# Fitting an antibody to ribosomal protein bL17

A surface that mixes greasy side chains with charged and polar ones poses an awkward problem: a binder has to cover the greasy patches without stranding their neighbors away from water. Here an antibody Fv faced such a site on large ribosomal subunit protein bL17 from Helicobacter acinonychis. Every structure and outcome below was computed, and none was measured.

Target: MRHKHGYRKLGRTSSHRKALLKNLAIALIEHNKIETGIYKAKELRSYIEKLTTVARVGDFNAHRHVFAYLQNKEATHKLVTEIAPKYAQRNGGYTRIQRTTFRIGDASTLATIEFV

Starting design: VH: EVQLLESGGGLVQPGGSLRLSCAASGFTFLFYAMSWVRQAPGKGLEWVSSISAYGDSTYYADSVKGRFTISRDNSKNTLYLQMNSLRAEDTAVYYCARPEGIFIDPIHGMDVWGQGTTVTVSS VL: QAVLTQPASLSASPGASASLTCTLRSGINVGGKIIYWYQQKPGSPPQYLLRYGSDSYKQQGSGVPSRFSGSKDASANAGILLISGLQSEDEADYYCMIVHSNRAVFGGGTKLTVL

The two are predicted to dock like this:
Amino acid sequence: MRHKHGYRKLGRTSSHRKALLKNLAIALIEHNKIETGIYKAKELRSYIEKLTTVARVGDFNAHRHVFAYLQNKEATHKLVTEIAPKYAQRNGGYTRIQRTTFRIGDASTLATIEFV
Amino acid sequence: EVQLLESGGGLVQPGGSLRLSCAASGFTFLFYAMSWVRQAPGKGLEWVSSISAYGDSTYYADSVKGRFTISRDNSKNTLYLQMNSLRAEDTAVYYCARPEGIFIDPIHGMDVWGQGTTVTVSS
Amino acid sequence: QAVLTQPASLSASPGASASLTCTLRSGINVGGKIIYWYQQKPGSPPQYLLRYGSDSYKQQGSGVPSRFSGSKDASANAGILLISGLQSEDEADYYCMIVHSNRAVFGGGTKLTVL
């Protein structure tokens, strides 16, 4: 087999992929729990947990850094002031992914991701 | 309040064309795939077409493939269905519907439905 | 053979329960499918009622009363919509739907009459 795509399969350009992750993160912040395909959930976990670690600091630089990624004032504010403070005493593990046995389309397992 | 409002239905002769629109409000349209579902008079529901949130993937029922084109304009929060080469069996109420889930696969259960727009294909 | 089969009609008395079945074609296992249920009253669009995959993966639609519930009957290869404490406003057409072969597939619908 010539091509081996054992990595997560977003199947998109770098620019499109960045936009997808940003919008998934905004959605997770707004809804606390979202449902999507397992590959999107895993990519989102990495993205959002990095931002949440920065957001816990809570200062002006944390706000700037989170906003540079999310480009959304409301989501930035909610992550920095409401969500991230709950995790002040821990490093990582801010979200949980749960797989289902159900599939969507050919290959994508349906999963949820939520802040814990 | 989440709302979907279809428009563009009407009376058209066989072989004619129509373009349906669906205006979305009360939710972040860009986050959601969208679908069209139709219902012929006195008949059940039939899925017609679905489109991904960014519009990069489209899906069609065999009965409309090659004749209908689904599209969206995320800057206008609007879903479209271009219907060409219309036939009598395309006569139906056409519903705009939203697949459940943020960036979910376009072929998925639908949690929000519009009021429908009627298409009549008759000589 | 149709992918989903629903009885064309069902009657039940006010206050009773109605059990609406959605039978999957041989070769498609109900255990691997999420069953979506919709209600449609005359002159109105369909309304989302609920989905049922398993007891750990189910969801009630917004504003849908708890007397509506979903389940599966594995021996019959069917999804089940149970409506308990039937009220006159429950008189409607009921559709099931699954995702199969990268298509959304609806059942033929059941007309529920409350007498």

Numbering runs sequentially along each chain, not by an antibody scheme. At the start, heavy-chain Phe31, Tyr54 and Phe103 lay against a target helix, while light-chain Ile34, Arg51 and Tyr57 met the region around target Glu35 and Phe102. Each mutant was made from the current lead, initially this design.

## 1. Light-chain I34L/G53F/Y57S

Light-chain Ile34 rested on target Phe102, which light-chain Gly53 grazed. Light-chain Tyr57 hydrogen-bonded to target Glu35 and lay against it, Thr100, Phe102 and Leu110. In this variant, the predicted interaction was weakened, and the edits were dropped.

No reliable pose emerged. Serine may have left a gap, or phenylalanine may have crowded the space beside glycine.

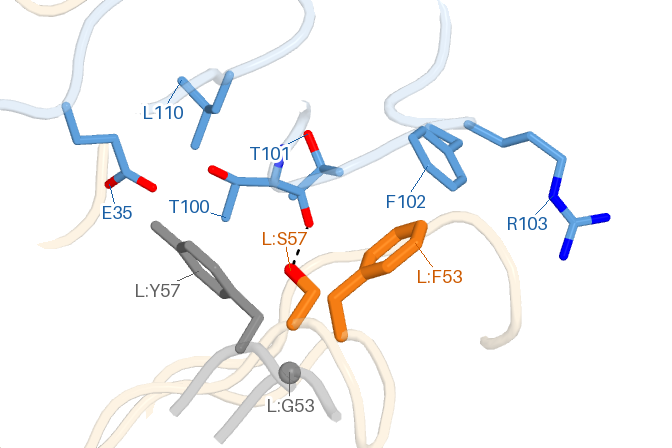
Light-chain Y57S and G53F near target Glu35, Thr100 and Phe102, with old side chains gray, new ones orange and target residues blue. Here and below, any dashes link polar atoms that lie close in one sampled model; the text follows the consensus of the predictions, so the two can differ.

## 2. Heavy-chain Y54G/F103V

Heavy-chain Tyr54 touched target His16 and Leu20 and hydrogen-bonded to Asn23, while heavy-chain Phe103 covered target Leu20, Asn23 and Leu24. The model said the pair probably weakened the interface, so the current lead stayed.

The pose shifted, with glycine making no lasting contact and valine only brushing target Glu35. The smaller residues plausibly left the helix poorly covered.

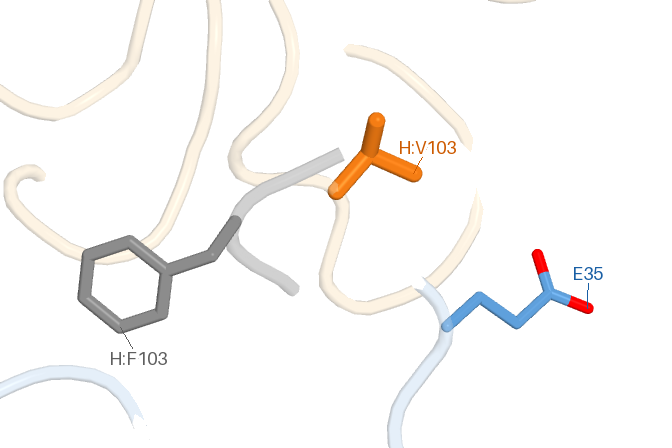
Heavy-chain F103V near target Glu35, with the old binder overlaid on the new pose.

## 3. Heavy-chain E100P/P106G/I107L

None of the original residues, all in CDR-H3, touched the target consistently. Next to the current lead, this variant was predicted to bind better, and it took over.

The new glycine and leucine skimmed target Gly105, the leucine also reaching target Ile104. Heavy-chain Asp105 gained a salt bridge to target Lys40, although heavy-chain Phe103 left target Asn23. Relocating a proline may have reshaped the loop to allow that charge pairing.

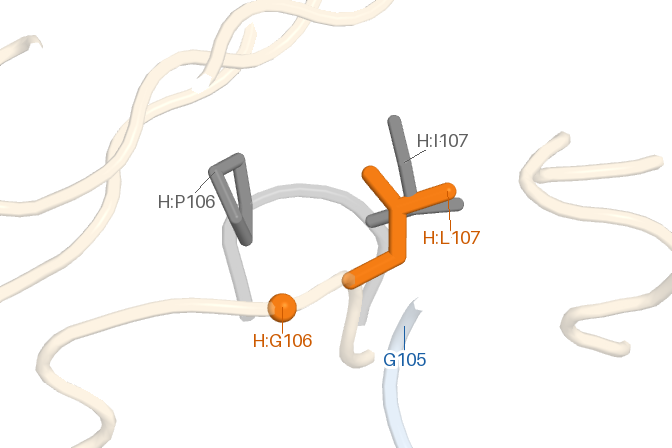
Heavy-chain I107L and P106G beside target Gly105.

## 4. Heavy-chain P99D/I104L, light-chain N102K

Heavy-chain Pro99 had no stable contact, heavy-chain Ile104 leaned on target Leu20 and Leu24, and light-chain Asn102 grazed target Gly105 and Asp106. Binding was expected to be slightly stronger than the current lead's, and the edits were kept.

Heavy-chain Leu104 now sat against target Thr36 and Ile104, while the aspartate and lysine made little or no contact. The backbone of heavy-chain Ile102 gained hydrogen bonds to target Glu35 and Thr36, suggesting a closer fit along that strand.

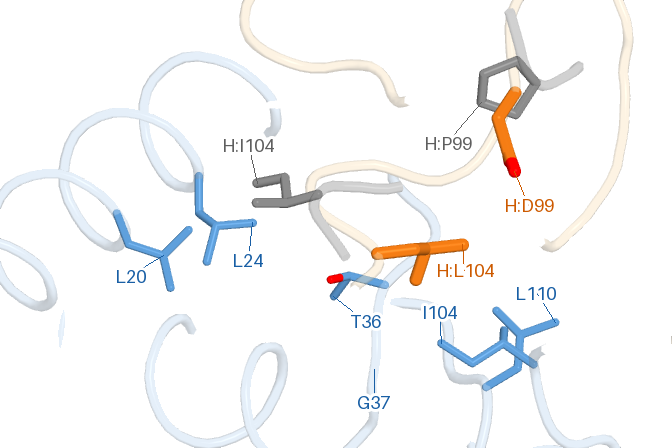
Heavy-chain I104L and P99D with target Leu20, Leu24, Thr36 and Ile104.

## 5. Heavy-chain D56T/L104I/L107P

Heavy-chain Asp56 had no steady partner by now. Heavy-chain Leu104 touched target Thr36 and Ile104, and heavy-chain Leu107 skimmed target Ile104 and Gly105. The change seemed to do almost nothing to predicted binding and was set aside.

Isoleucine kept leucine's partners, as might be expected of a similar side chain, and neither threonine nor proline engaged the target.

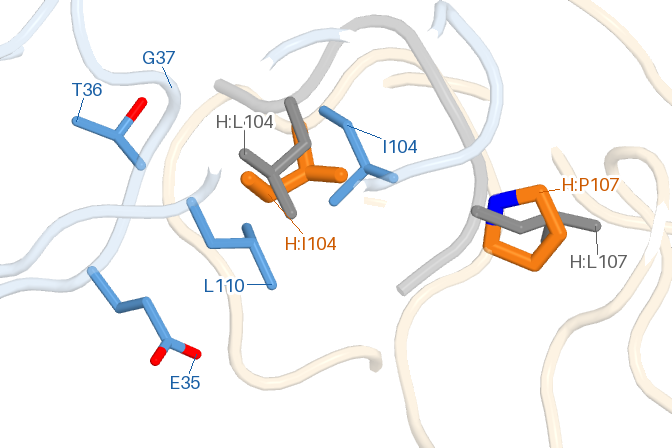
Heavy-chain L104I and L107P near target Thr36 and Ile104.

## 6. Heavy-chain F103Y/L104H/L107N

Heavy-chain Phe103 covered target Leu20, Asn23 and Leu24, its backbone bonding to target Lys40. Both leucines sat as just described. In this variant, the modelled interaction was roughly preserved, and the current lead stayed.

Tyrosine met target Asn23, Leu24 and Ala27, its backbone bonding to Thr36. Histidine found target Leu110, and asparagine made only glancing contacts. These may have offset losses, including the bond from heavy-chain Tyr54 to target Asn23.

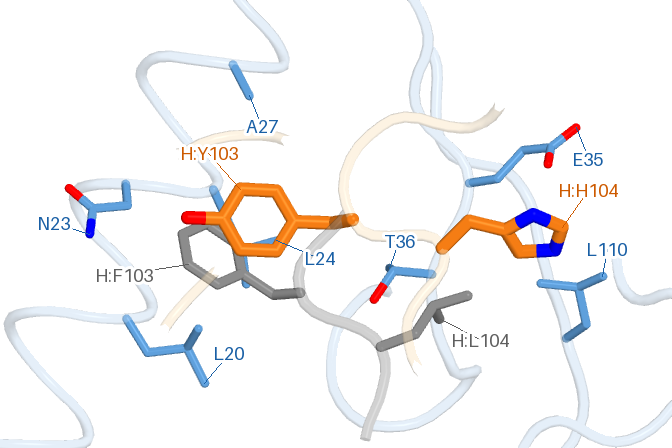
Heavy-chain F103Y and L104H with target Asn23, Leu24, Ala27 and Leu110.

## 7. Heavy-chain F103L, light-chain G32K

Heavy-chain Phe103 still lay on the target helix, and light-chain Gly32 brushed target Phe102. The model said these edits strengthened the interface, and both were carried forward.

The contacts were unchanged, so they did not explain the gain. An aromatic ring was apparently unnecessary for covering the target's leucines.

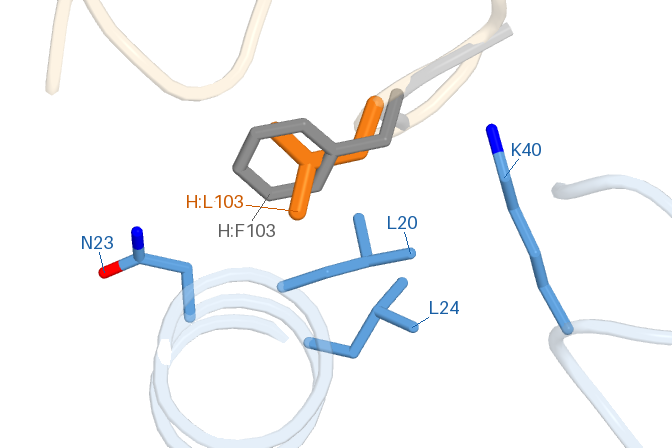
Heavy-chain F103L with target Leu20, Asn23, Leu24 and Lys40.

## 8. Heavy-chain Y54V/L103I, light-chain Y57L

Heavy-chain Tyr54 hydrogen-bonded to target Asn23, heavy-chain Leu103 covered the helix, and light-chain Tyr57 bonded to target Glu35 while lying across Thr100, Phe102 and Leu110. Next to the current lead, this variant was predicted to bind far worse and was discarded.

The model found no dependable pose. Losing both tyrosines' hydrogen bonds was a plausible cause, though isoleucine's different branching could have contributed.

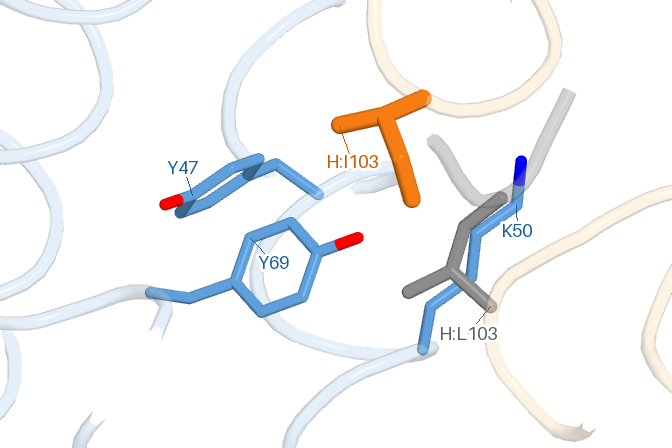
Heavy-chain L103I with target Tyr47, Lys50 and Tyr69, the old binder overlaid on the new pose.

## 9. Heavy-chain Y59K, light-chain K33L

Heavy-chain Tyr59 grazed target Asp106, and light-chain Lys33 grazed target Phe102. Binding was expected to be far weaker than the current lead's, so neither edit survived.

The new lysine found no stable partner, and leucine still only brushed target Phe102. Contacts along the helix rearranged, and heavy-chain Ile102 lost its backbone bond to target Glu35. These peripheral edits may have disturbed the center indirectly.

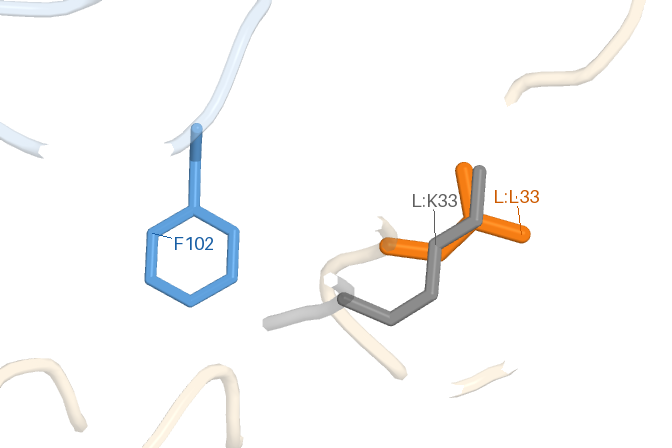
Light-chain K33L beside target Phe102.

## 10. Heavy-chain L30H, light-chain G53W

Heavy-chain Leu30 rested on target Asn23, and light-chain Gly53 skimmed target Phe102. The change seemed to hurt predicted binding badly and was rejected.

There was no trustworthy pose to inspect. As in the first mutant, a bulky ring replacing this glycine may have lacked room, but neither mutant isolated that effect.

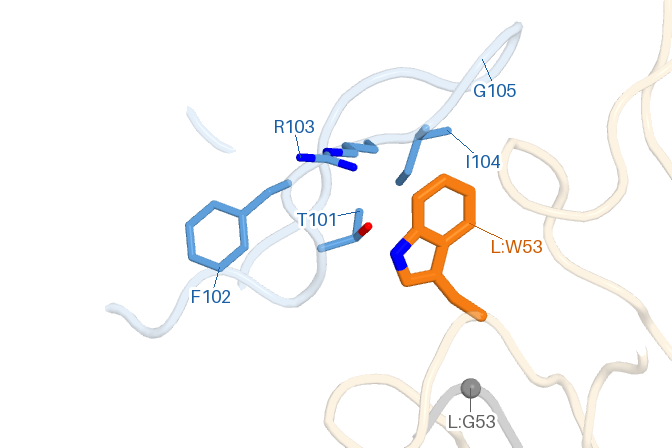
Light-chain G53W near target Phe102, Arg103 and Ile104.

## 11. Heavy-chain Y54F/G106H, light-chain K33Q

Heavy-chain Tyr54 bonded to target Asn23, heavy-chain Gly106 grazed target Ile104 through Asp106, and light-chain Lys33 brushed target Phe102. In this variant, the computed interaction was weakened, and the current lead stayed.

Phenylalanine touched target His16, Ala19 and Leu20 without the hydrogen bond, histidine pressed on target Ile104 and Gly105, and glutamine stayed peripheral. Heavy-chain Leu107 and His108 lost bonds to target Gly105 and Glu35, respectively. The losses perhaps outweighed new polar contacts elsewhere.

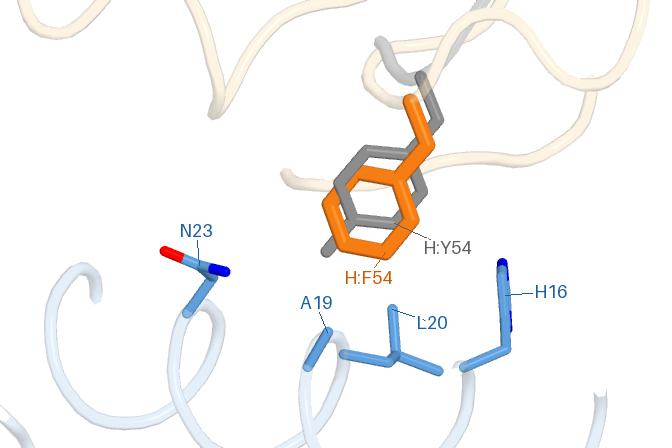
Heavy-chain Y54F with target His16, Ala19, Leu20 and Asn23.

## 12. Heavy-chain L30G, light-chain Y57H

Heavy-chain Leu30 touched target Asn23, while light-chain Tyr57 spanned target Glu35, Thr100, Phe102 and Leu110. The model said the pair greatly weakened the interface, and it was dropped.

Glycine lost contact. Histidine kept the hydrogen bond to target Glu35 but no longer nestled against it or Leu110, suggesting that the bond alone could not replace tyrosine's larger ring.

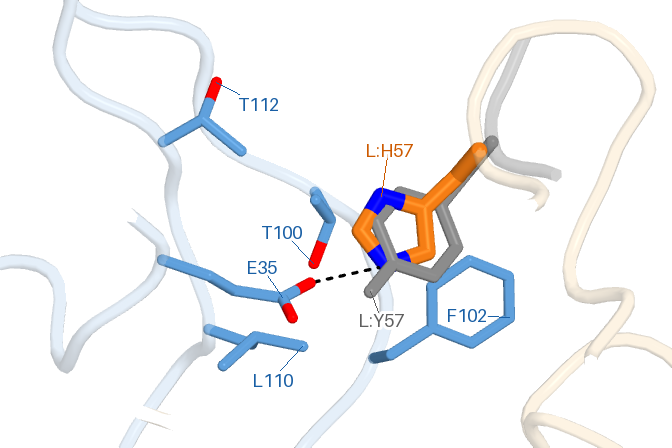
Light-chain Y57H with target Glu35, Thr100, Phe102 and Leu110.

## 13. Heavy-chain L30G/A33L, light-chain R103E

Of the original residues, only heavy-chain Leu30 steadily touched the target, at Asn23. Next to the current lead, this variant was predicted to bind better and replaced it.

None of the new residues made lasting contact. Heavy-chain Tyr54 gained a hydrogen bond to the backbone of target Ala19, while heavy-chain Thr28 lost one to target Glu30, leaving the improvement largely unexplained. Tolerance of L30G here pointed to Y57H as the previous mutant's likelier problem.

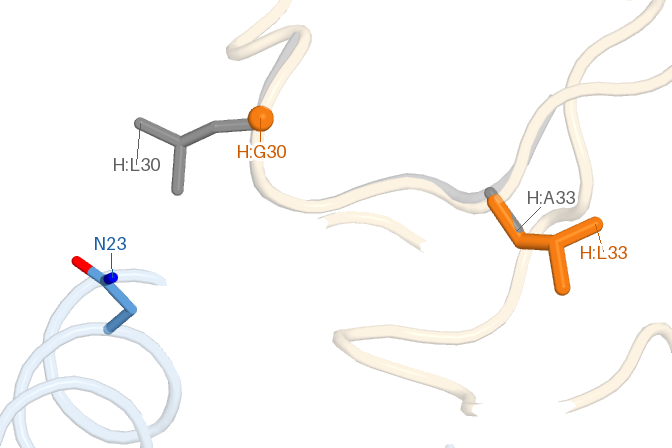
Heavy-chain L30G and A33L with target Asn23.

## 14. Light-chain K32Y/Y57Q

Light-chain Lys32 grazed target Phe102, and light-chain Tyr57 bonded to target Glu35 while covering Thr100, Phe102 and Leu110. Binding was expected to be far weaker than the current lead's, and the edits were discarded.

The new tyrosine met target Arg103. Glutamine bonded to the backbone of target Thr100 and Thr101 but abandoned Glu35 and Leu110, probably a poor exchange.

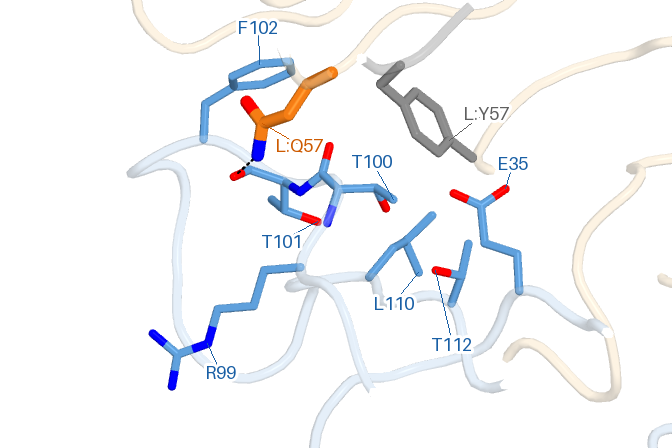
Light-chain Y57Q with target Glu35, Thr100, Thr101, Phe102 and Leu110.

## What this target wants

Mutant 13 was the best overall, predicted to bind far better than the start. It carried heavy-chain L30G/A33L/P99D/E100P/F103L/I104L/P106G/I107L and light-chain G32K/N102K/R103E.

Final design: VH: EVQLLESGGGLVQPGGSLRLSCAASGFTFGFYLMSWVRQAPGKGLEWVSSISAYGDSTYYADSVKGRFTISRDNSKNTLYLQMNSLRAEDTAVYYCARDPGILLDGLHGMDVWGQGTTVTVSS VL: QAVLTQPASLSASPGASASLTCTLRSGINVGKKIIYWYQQKPGSPPQYLLRYGSDSYKQQGSGVPSRFSGSKDASANAGILLISGLQSEDEADYYCMIVHSKEAVFGGGTKLTVL

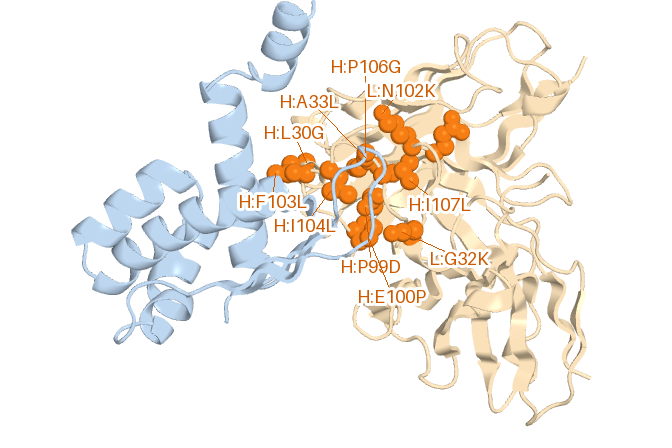
The final complex, with the target pale blue, the binder pale orange and side chains that differ from the start as orange spheres.

The predictions favored hydrophobic cover for the target helix from heavy-chain Phe31, Ile102 and Leu103, with heavy-chain Tyr54 supplying both a ring and hydrogen bonds. They also favored a CDR-H3 shaped to bond through its backbone to target Glu35, Thr36 and Gly105, with an aliphatic side chain at heavy-chain 104 and heavy-chain Asp105 facing target Lys40. Light-chain Arg51 and Tyr57 answered the charge on target Glu35, while that tyrosine and light-chain Ile34 covered target Phe102.

The predictions disfavored replacing heavy-chain Tyr54, light-chain Tyr57 or light-chain Lys33, and adding bulk at light-chain Gly53. Because edits always came in groups, those cautions remain inferences.